The target is a response regulator from Eubacteriales, possibly one domain of a longer protein. Proteins of this family relay signals inside bacteria.

Target sequence: MNILVIDNDPAELERLTACLQEKGADVKVTAFTDPLLAVKYGYNNPVDVVYAKTDMRGLGGEDVARLLRNIHPDIRIELQDT

The binder is an antibody Fv, a heavy-chain and a light-chain variable domain. Residues are numbered sequentially along each chain shown, not by an antibody numbering scheme.

Starting design: VH: EVQLVESGGGLVQPGGSLRLSCAASEFTFSSYHMSWVRQAPGKGLEWVSVITYLGVTHYADSVKGRFTISRDNSKNTLYLQMNSLRAEDTGVYYCARNEALGLEYWGQGTLVTVSS VL: DIQMTQSPSSLSASVGDRVTITCQASQDIYDILNWYQQKPGKAPKLLIFDGSTLQTGVPSRFSASGSGTDFTFTISSLQPEDIATYYCHQFWLMPQTFGQGTRLEIK

The predicted pose of the binder on its target:
Amino acid sequence: MNILVIDNDPAELERLTACLQEKGADVKVTAFTDPLLAVKYGYNNPVDVVYAKTDMRGLGGEDVARLLRNIHPDIRIELQDT
Amino acid sequence: EVQLVESGGGLVQPGGSLRLSCAASEFTFSSYHMSWVRQAPGKGLEWVSVITYLGVTHYADSVKGRFTISRDNSKNTLYLQMNSLRAEDTGVYYCARNEALGLEYWGQGTLVTVSS
Amino acid sequence: DIQMTQSPSSLSASVGDRVTITCQASQDIYDILNWYQQKPGKAPKLLIFDGSTLQTGVPSRFSASGSGTDFTFTISSLQPEDIATYYCHQFWLMPQTFGQGTRLEIK
């Protein structure tokens, strides 16, 4: 399972990344503080699930989701409000 | 070096059909998104269609419902099936390899002329 | 759909001149904008991607900047081989769109 994690706050990003990596042996987590770099990554790489906030500096999570669905039509989006 | 060679262009009457091919070599074709871009004589570039490496397709509104992009990864070939052709479809059709956000490599194009 | 508007539509300049071309998007496209050069009778060539990153082998006299809706492409010192039409291109949303082009000629 390929998981993309996006959070402008590096500390929160690290915490969520560690939490998600503990969920299973087949989990690959790729993390970005910059949502635009995350979208560019997802354009060329497998992504099954995205964890992102609705509001982020640069791109919001719904914009990220819309863009990545152009490549990954079945992608799951988990918005992390608050 | 990456090579993209278009073929299948020609003269066709309005309402007719053509199938364009783009033969790809010197790269792993199945790993890339592929696009068609056209250019009417003396005019600018117009994006036509893309097919992702996963086979997801997108079209310009001007061709949606009439054109079909497809790929055969076993033959390293991109296709554009053009139906219900109109005079405004006249132009040079380029295939291009997408890498990330850019059209990094282009073929030399094939001419499609739609005329009575 | 995102409309891309280039200015000017055509331009004449002398060798050694600084040339500036602008591209305006009808909505925010962040930095997801590319620049292409098309010489007469040839296929387009990617010069700049991601708003400002030069493609490998592109001379350093070419540069670009901007984000959001307003983008600038610059040739710092025009050379005779730079005669071409230049296009901006957005990949932010489908359908993708090009600007109408800027034809550059030498005086």

The complexes described here are computed models, and whether a substitution helps or hurts binding is likewise a computed prediction; no measurement has confirmed either.

The starting design sits across two target helices and the loops beside them. On one side, target Leu36, Lys40 and Tyr43 face the light chain and the third heavy-chain loop. Light-chain Asp31 and Asp50 both form salt bridges with target Lys40, while light-chain Phe91 and heavy-chain Leu101 lie against target Tyr43. Light-chain Tyr30 and Trp92 cover target Leu59, and Trp92 also reaches target Leu67. On the other side, the side chains of heavy-chain His33 and His58 hydrogen-bond to the backbone of target Tyr43 and Asn70, and heavy-chain Val56 rests on target Pro73. This design is the first baseline.

Trial 1: light-chain position 30

Entry for phenylalanine in place of light-chain Tyr30: relative to the baseline, predicted binding persists essentially unchanged. Tyr30 lies against target Leu59 in the first light-chain loop. Phe30 keeps that contact and adds target Leu36. The likely reason is that the aromatic ring does most of the work here and the hydroxyl is dispensable. The baseline keeps Tyr30.

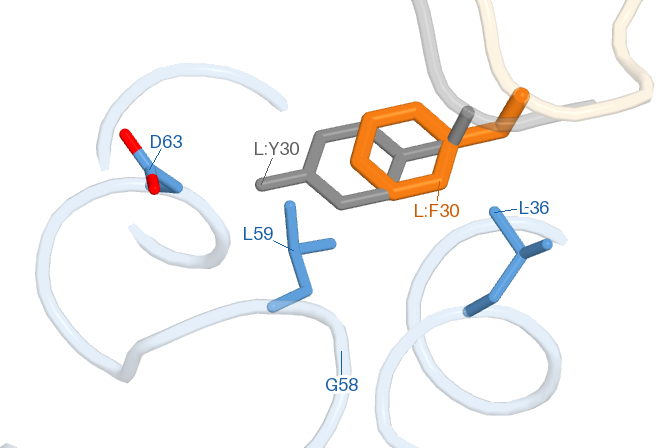
Light-chain Tyr30 (gray) and its phenylalanine replacement (orange) near target Leu36 and Leu59 (blue). These views use one predicted model apiece and draw its polar contacts as dashes; the text counts only contacts that most of the models share.

Trial 2: heavy-chain position 54

Consider asparagine in place of heavy-chain Leu54, which is predicted to leave binding about where it was. Leu54, in the second heavy-chain loop, only brushes target Ile71 and His72. The Asn54 side chain gains a hydrogen bond to the backbone of Ile71. Perhaps that polar contact merely offsets the lost greasy surface. Leu54 stays in the baseline.

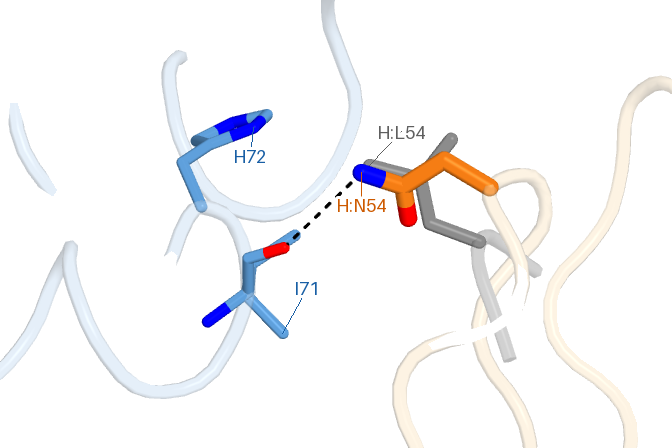
Heavy-chain Leu54 and its asparagine replacement beside target Ile71 and His72.

Trial 3: heavy-chain position 99 and light-chain position 50

If asparagine replaces heavy-chain Glu99 and threonine replaces light-chain Asp50, the binder is predicted to bind the target far worse. Before the change, Glu99 sits lightly against target Asn44, and Asp50 holds its salt bridge with target Lys40. The model finds no trustworthy placement for the variant, so its new contacts cannot be read. Threonine carries no charge to pair with Lys40, a plausible part of the loss, but the two substitutions are not separated here. Neither is kept.

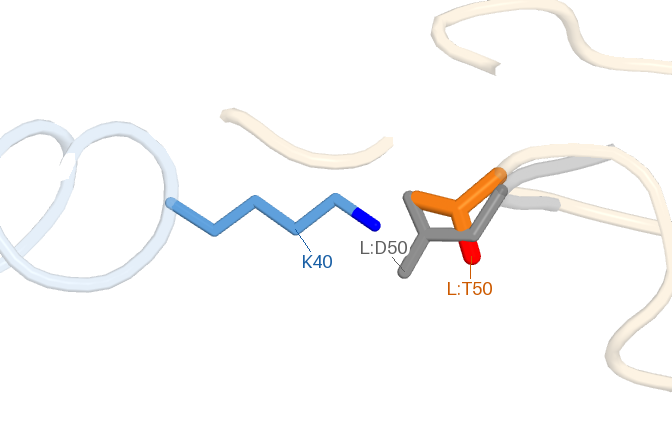
Light-chain Asp50 and its threonine replacement near target Lys40, with the variant laid onto the earlier design's pose.

Trial 4: heavy-chain position 52

Entry for histidine in place of heavy-chain Thr52: relative to the baseline, predicted binding deteriorates greatly. Thr52 is a small residue lying close to target Asn70 and Ile71, with only light contact. No dependable pose emerges for the histidine variant. The bulkier side chain may not fit in this close space, though without a pose that remains a guess. Thr52 is retained.

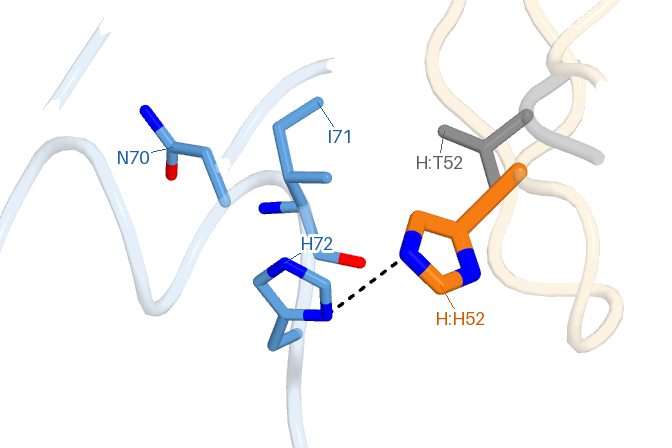
Heavy-chain Thr52 and its histidine replacement near target Asn70, Ile71 and His72.

Trial 5: heavy-chain position 102

Consider tyrosine in place of heavy-chain Gly102, which is predicted to improve binding. Gly102 belongs to the third heavy-chain loop but makes no lasting contact with the target, and neither does Tyr102. The target contacts therefore do not explain the gain. A side chain in place of glycine could steady the loop, but nothing in the contacts tests that. Tyr102 is carried forward, and this design becomes the baseline.

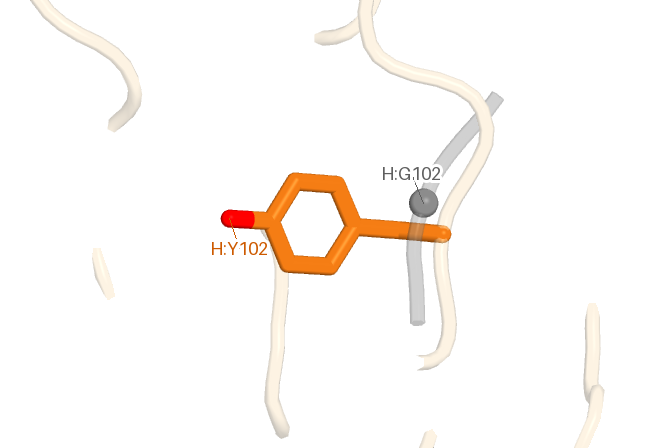
Heavy-chain Gly102 and its tyrosine replacement, with no target residue close enough to be drawn.

Trial 6: heavy-chain position 99 and light-chain position 31

If lysine replaces heavy-chain Glu99 and asparagine replaces light-chain Asp31, the binder is expected to bind the target worse. In the current baseline model, Asp31 no longer pairs with target Lys40 and only grazes target Leu36; Asn31 does the same. Lys99 keeps the light touch on target Asn44 that Glu99 had. With contacts this similar, the model shows no clear cause, and the pair leaves open which substitution matters. Both original residues remain.

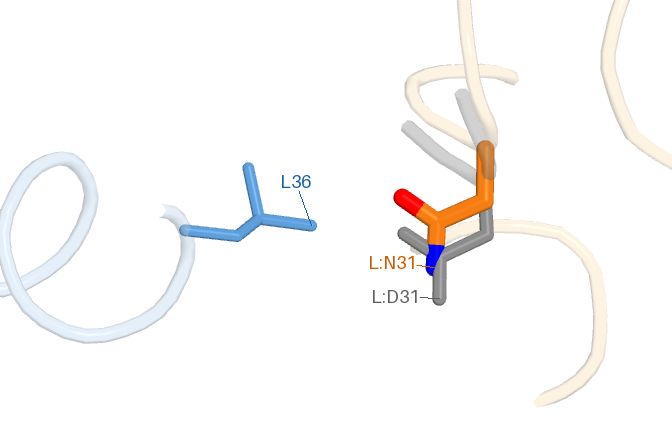
Light-chain Asp31 and its asparagine replacement near target Leu36.

Trial 7: heavy-chain position 33 and light-chain position 50

Entry for phenylalanine in place of heavy-chain His33 together with glycine in place of light-chain Asp50: relative to the baseline, predicted binding deteriorates greatly. His33 hydrogen-bonds through its side chain to the backbone of target Tyr43 and also lies against target Ile71, while Asp50 pairs with target Lys40. The variant has no reliable modelled pose. Phenylalanine cannot make the side-chain hydrogen bond and glycine cannot make the salt bridge, so either loss could contribute; the trial does not divide the blame. His33 and Asp50 stay.

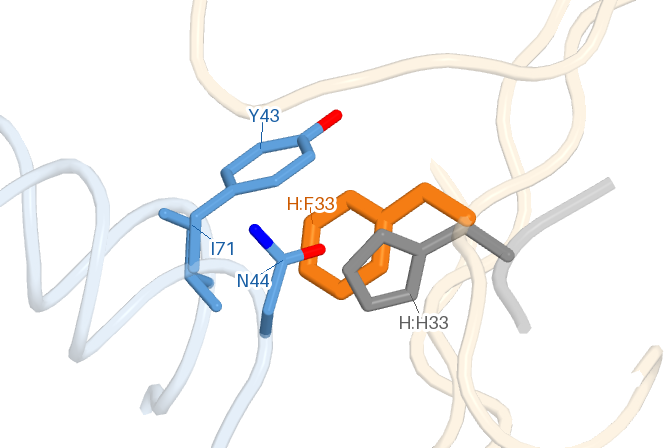
Heavy-chain His33 and its phenylalanine replacement near target Tyr43, Asn44 and Ile71.

Trial 8: light-chain positions 92 and 93

Consider phenylalanine in place of light-chain Trp92 with asparagine in place of light-chain Leu93, a pair predicted to improve binding. Trp92 covers target Leu36, Leu59 and Leu67, and Leu93 barely reaches target Arg66 and Leu67. Afterwards, Phe92 rests on Leu59, Asp63 and Arg66, and its backbone hydrogen-bonds to Arg66. The Asn93 side chain adds another hydrogen bond to Arg66. A polar residue plausibly suits that charged neighbor better than leucine, although the gain belongs to the pair. Both substitutions enter the new baseline.

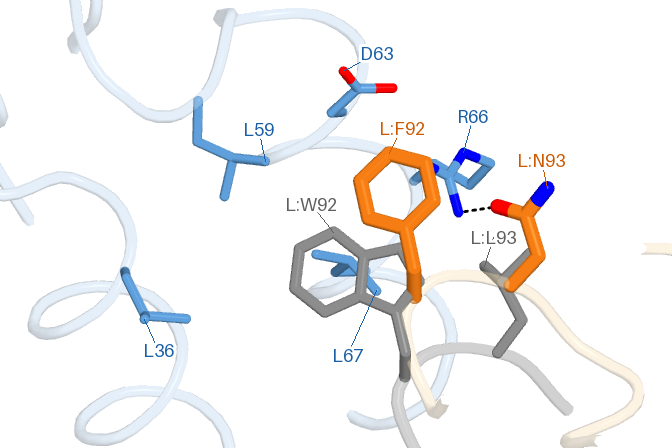
Light-chain Trp92 and Leu93 with their phenylalanine and asparagine replacements, near target Leu59, Asp63, Arg66 and Leu67.

Trial 9: heavy-chain position 54 and light-chain position 92

If serine replaces heavy-chain Leu54 and leucine replaces light-chain Phe92, the binder is predicted to bind the target about equally well. Ser54 still brushes target Ile71 but no longer reaches target His72. Leu92 gives up Phe92's contacts with target Leu59, Asp63 and Arg66, including the backbone hydrogen bond, and settles on target Leu67 instead. One reading is that a greasy side chain at position 92 can find a substitute surface without being aromatic. The baseline keeps Leu54 and Phe92.

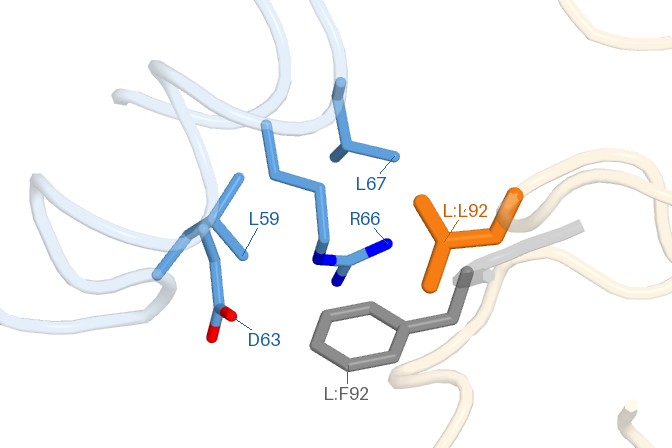
Light-chain Phe92 and its leucine replacement near target Leu59, Asp63, Arg66 and Leu67.

Trial 10: light-chain position 31

Entry for leucine in place of light-chain Asp31: relative to the baseline, predicted binding improves by a large margin. Asp31 and Leu31 both touch target Leu36 only lightly, while light-chain Asn93 gains packing against target Arg66. A nonpolar side chain is a more natural neighbor for Leu36 than a charged one, which may help, but such slight contact hardly accounts for so large a gain. Leu31 is carried forward in the new baseline.

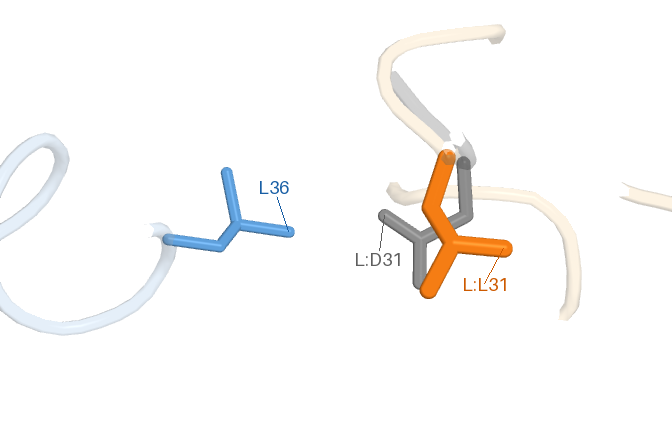
Light-chain Asp31 and its leucine replacement near target Leu36.

Trial 11: light-chain position 50

Consider arginine in place of light-chain Asp50, which is predicted to worsen binding. Asp50 lies against target Lys40 and forms a salt bridge with it. Arg50 leans on target Leu36 instead, with its positive charge close to that of Lys40. Nearby, light-chain Tyr30 loses Leu36, Ile32 loses target Leu59 and Asn93 loses its packing on target Arg66. Swapping an attraction for a repulsion is the likeliest explanation. Asp50 remains.

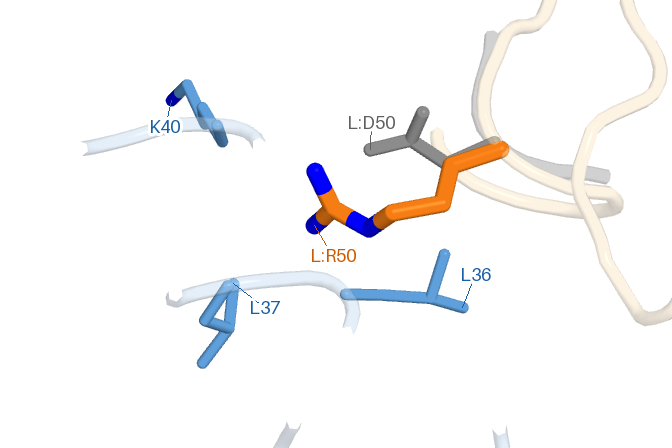
Light-chain Asp50 and its arginine replacement near target Leu36, Leu37 and Lys40.

Trial 12: light-chain position 29

If valine replaces light-chain Ile29, the binder is predicted to bind the target equally well, within the uncertainty of the comparison. Neither residue makes a steady contact with the target. The two side chains are both nonpolar and close in size, so a small effect is unsurprising. The baseline keeps Ile29.

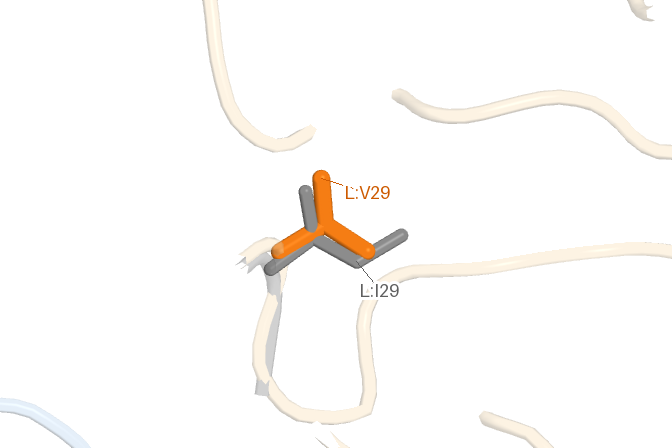
Light-chain Ile29 and its valine replacement, with no target residue close enough to be drawn.

Trial 13: light-chain position 32

Entry for asparagine in place of light-chain Ile32: relative to the baseline, predicted binding deteriorates greatly. Ile32 fills in against target Leu36 and Leu59, whereas Asn32 only skims Leu36. Light-chain Asp50 and Phe91 also lose packing on target Lys40 and Tyr43. A new hydrogen bond from heavy-chain Tyr53 to the backbone of target Asn45 does not rescue the prediction. A polar side chain probably suits this greasy spot poorly. Ile32 stays.

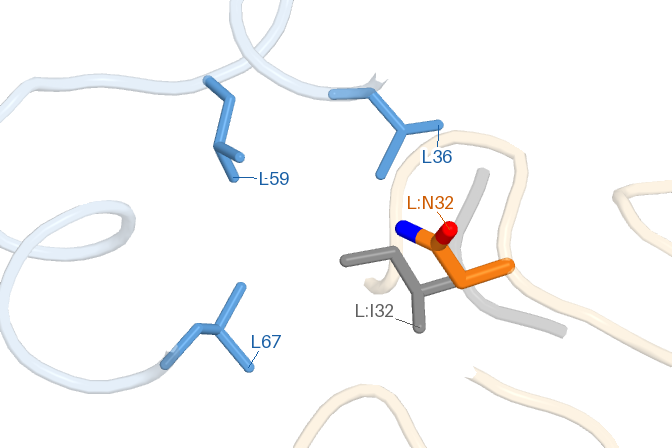
Light-chain Ile32 and its asparagine replacement near target Leu36, Leu59 and Leu67.

Trial 14: heavy-chain position 53

Consider arginine in place of heavy-chain Tyr53, which is predicted to leave binding roughly unaltered. Tyr53 lies against target Ile71. Arg53 leaves it, packs on target Asn44 and hydrogen-bonds through its side chain to the backbone of target Tyr43 and Asn45. The new polar contacts may simply compensate for the lost nonpolar one. Tyr53 is retained.

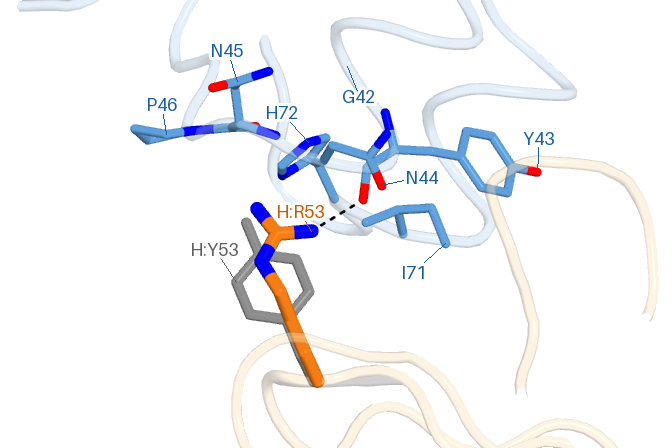
Heavy-chain Tyr53 and its arginine replacement near target Tyr43, Asn44, Asn45 and Ile71.

Trial 15: heavy-chain positions 53 and 100

If threonine replaces heavy-chain Tyr53 and tryptophan replaces heavy-chain Ala100, the binder is predicted to bind the target worse. Thr53 loses the contact with target Ile71. Trp100 still packs on target Lys40, as Ala100 did, but light-chain Asp50 and Phe91 lose packing on Lys40 and target Tyr43. The large tryptophan may disturb these neighbors, though the paired substitutions prevent a firm assignment. Neither is adopted.

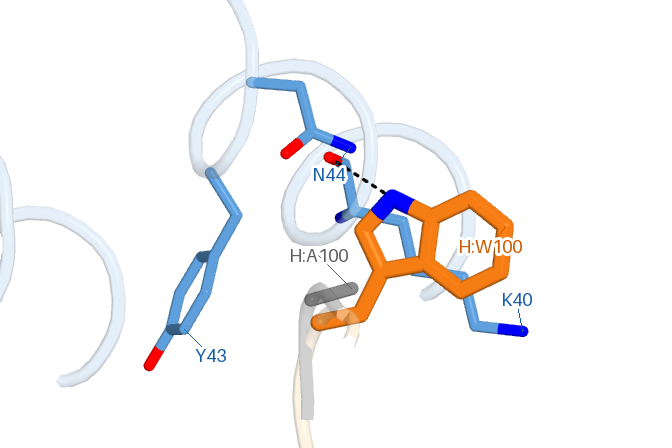
Heavy-chain Ala100 and its tryptophan replacement near target Lys40, Tyr43 and Asn44.

Trial 16: heavy-chain position 53

Entry for glutamine in place of heavy-chain Tyr53: relative to the baseline, predicted binding persists at about the same level. Gln53 makes no steady target contact, so the packing on target Ile71 disappears, and heavy-chain His33 loses its packing on target Tyr43. Tyr53's contact therefore seems to contribute little on its own. The baseline still carries Tyr53.

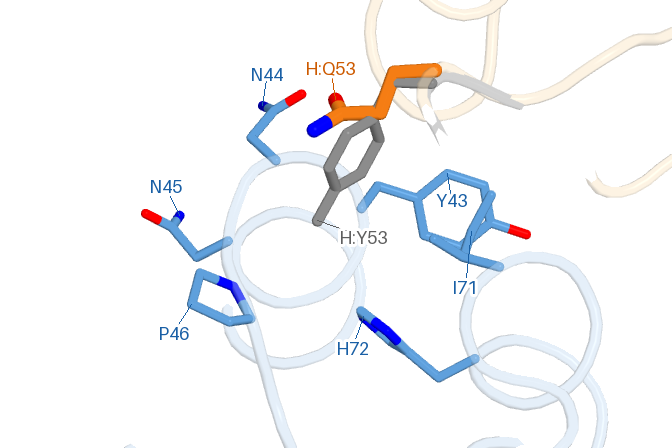
Heavy-chain Tyr53 and its glutamine replacement near target Tyr43, Asn44, Asn45 and Ile71.

Trial 17: heavy-chain position 99

Consider aspartate in place of heavy-chain Glu99, which is predicted to leave binding much as it was. Both residues touch target Asn44 only lightly, and light-chain Met94 loses its packing on target Asn70. Aspartate keeps the negative charge on a shorter side chain, which may be why so little changes. Glu99 stays.

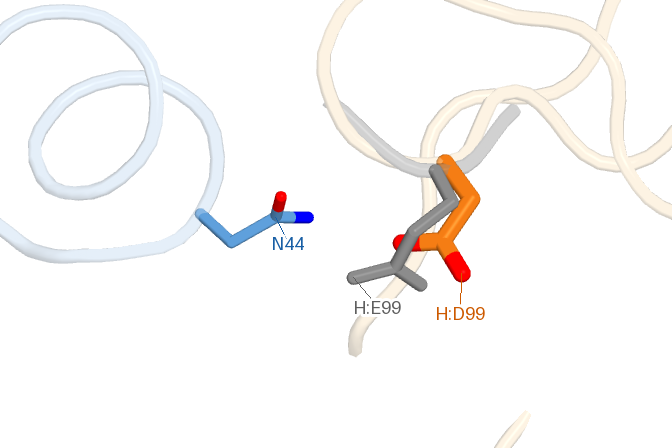
Heavy-chain Glu99 and its aspartate replacement near target Asn44.

The final design

The best design overall is the baseline set in trial 10. It carries heavy-chain Tyr102 and light-chain Leu31, Phe92 and Asn93, and its predicted binding is far better than that of the starting design.

Final design: VH: EVQLVESGGGLVQPGGSLRLSCAASEFTFSSYHMSWVRQAPGKGLEWVSVITYLGVTHYADSVKGRFTISRDNSKNTLYLQMNSLRAEDTGVYYCARNEALYLEYWGQGTLVTVSS VL: DIQMTQSPSSLSASVGDRVTITCQASQDIYLILNWYQQKPGKAPKLLIFDGSTLQTGVPSRFSASGSGTDFTFTISSLQPEDIATYYCHQFFNMPQTFGQGTRLEIK

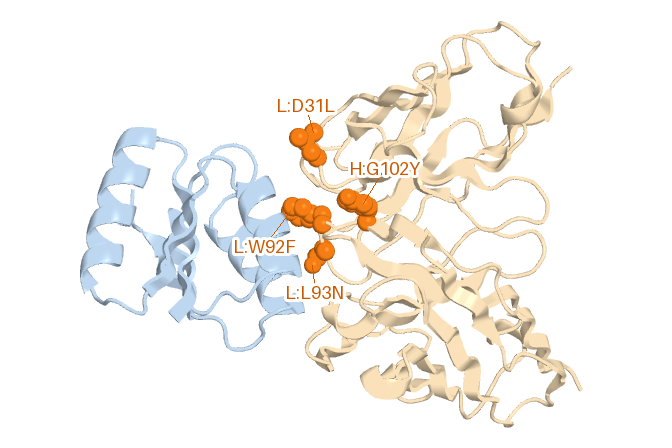
The whole final complex, with the target in pale blue, the binder in pale orange and the side chains that differ from the start as orange spheres.

What this target wants from a binder

The predictions favor a nonpolar light-chain surface over target Leu36 and Leu59. Position 32 wants a greasy side chain such as isoleucine, and asparagine is best avoided. Position 30 accepts tyrosine or phenylalanine. Leucine is strongly favored at position 31, even though its modelled contact is slight.

Beside that surface, target Lys40 calls for a negative charge. Light-chain Asp50 supplies it, and arginine there is predicted to hurt. Threonine and glycine appear only in pairs that fare far worse, which agrees with this need but does not prove it.

Near target Arg66, phenylalanine at light-chain position 92 with asparagine at 93 is favored as a pair. Leucine at 92 looks tolerable, though it was tried only alongside a second substitution.

On the heavy chain, His33 and His58 reach the target backbone through their side chains and are sensible to keep, though His58 is untested and His33 was changed only together with Asp50. Position 52 favors the small threonine over histidine. Positions 53 and 54 are forgiving, so they are poor places to expect large gains. At position 99, aspartate can stand in for glutamate, while asparagine and lysine appear only in losing pairs. Tryptophan at position 100 is a risk that remains unisolated. Tyrosine at position 102 is favored for reasons the target contacts do not reveal.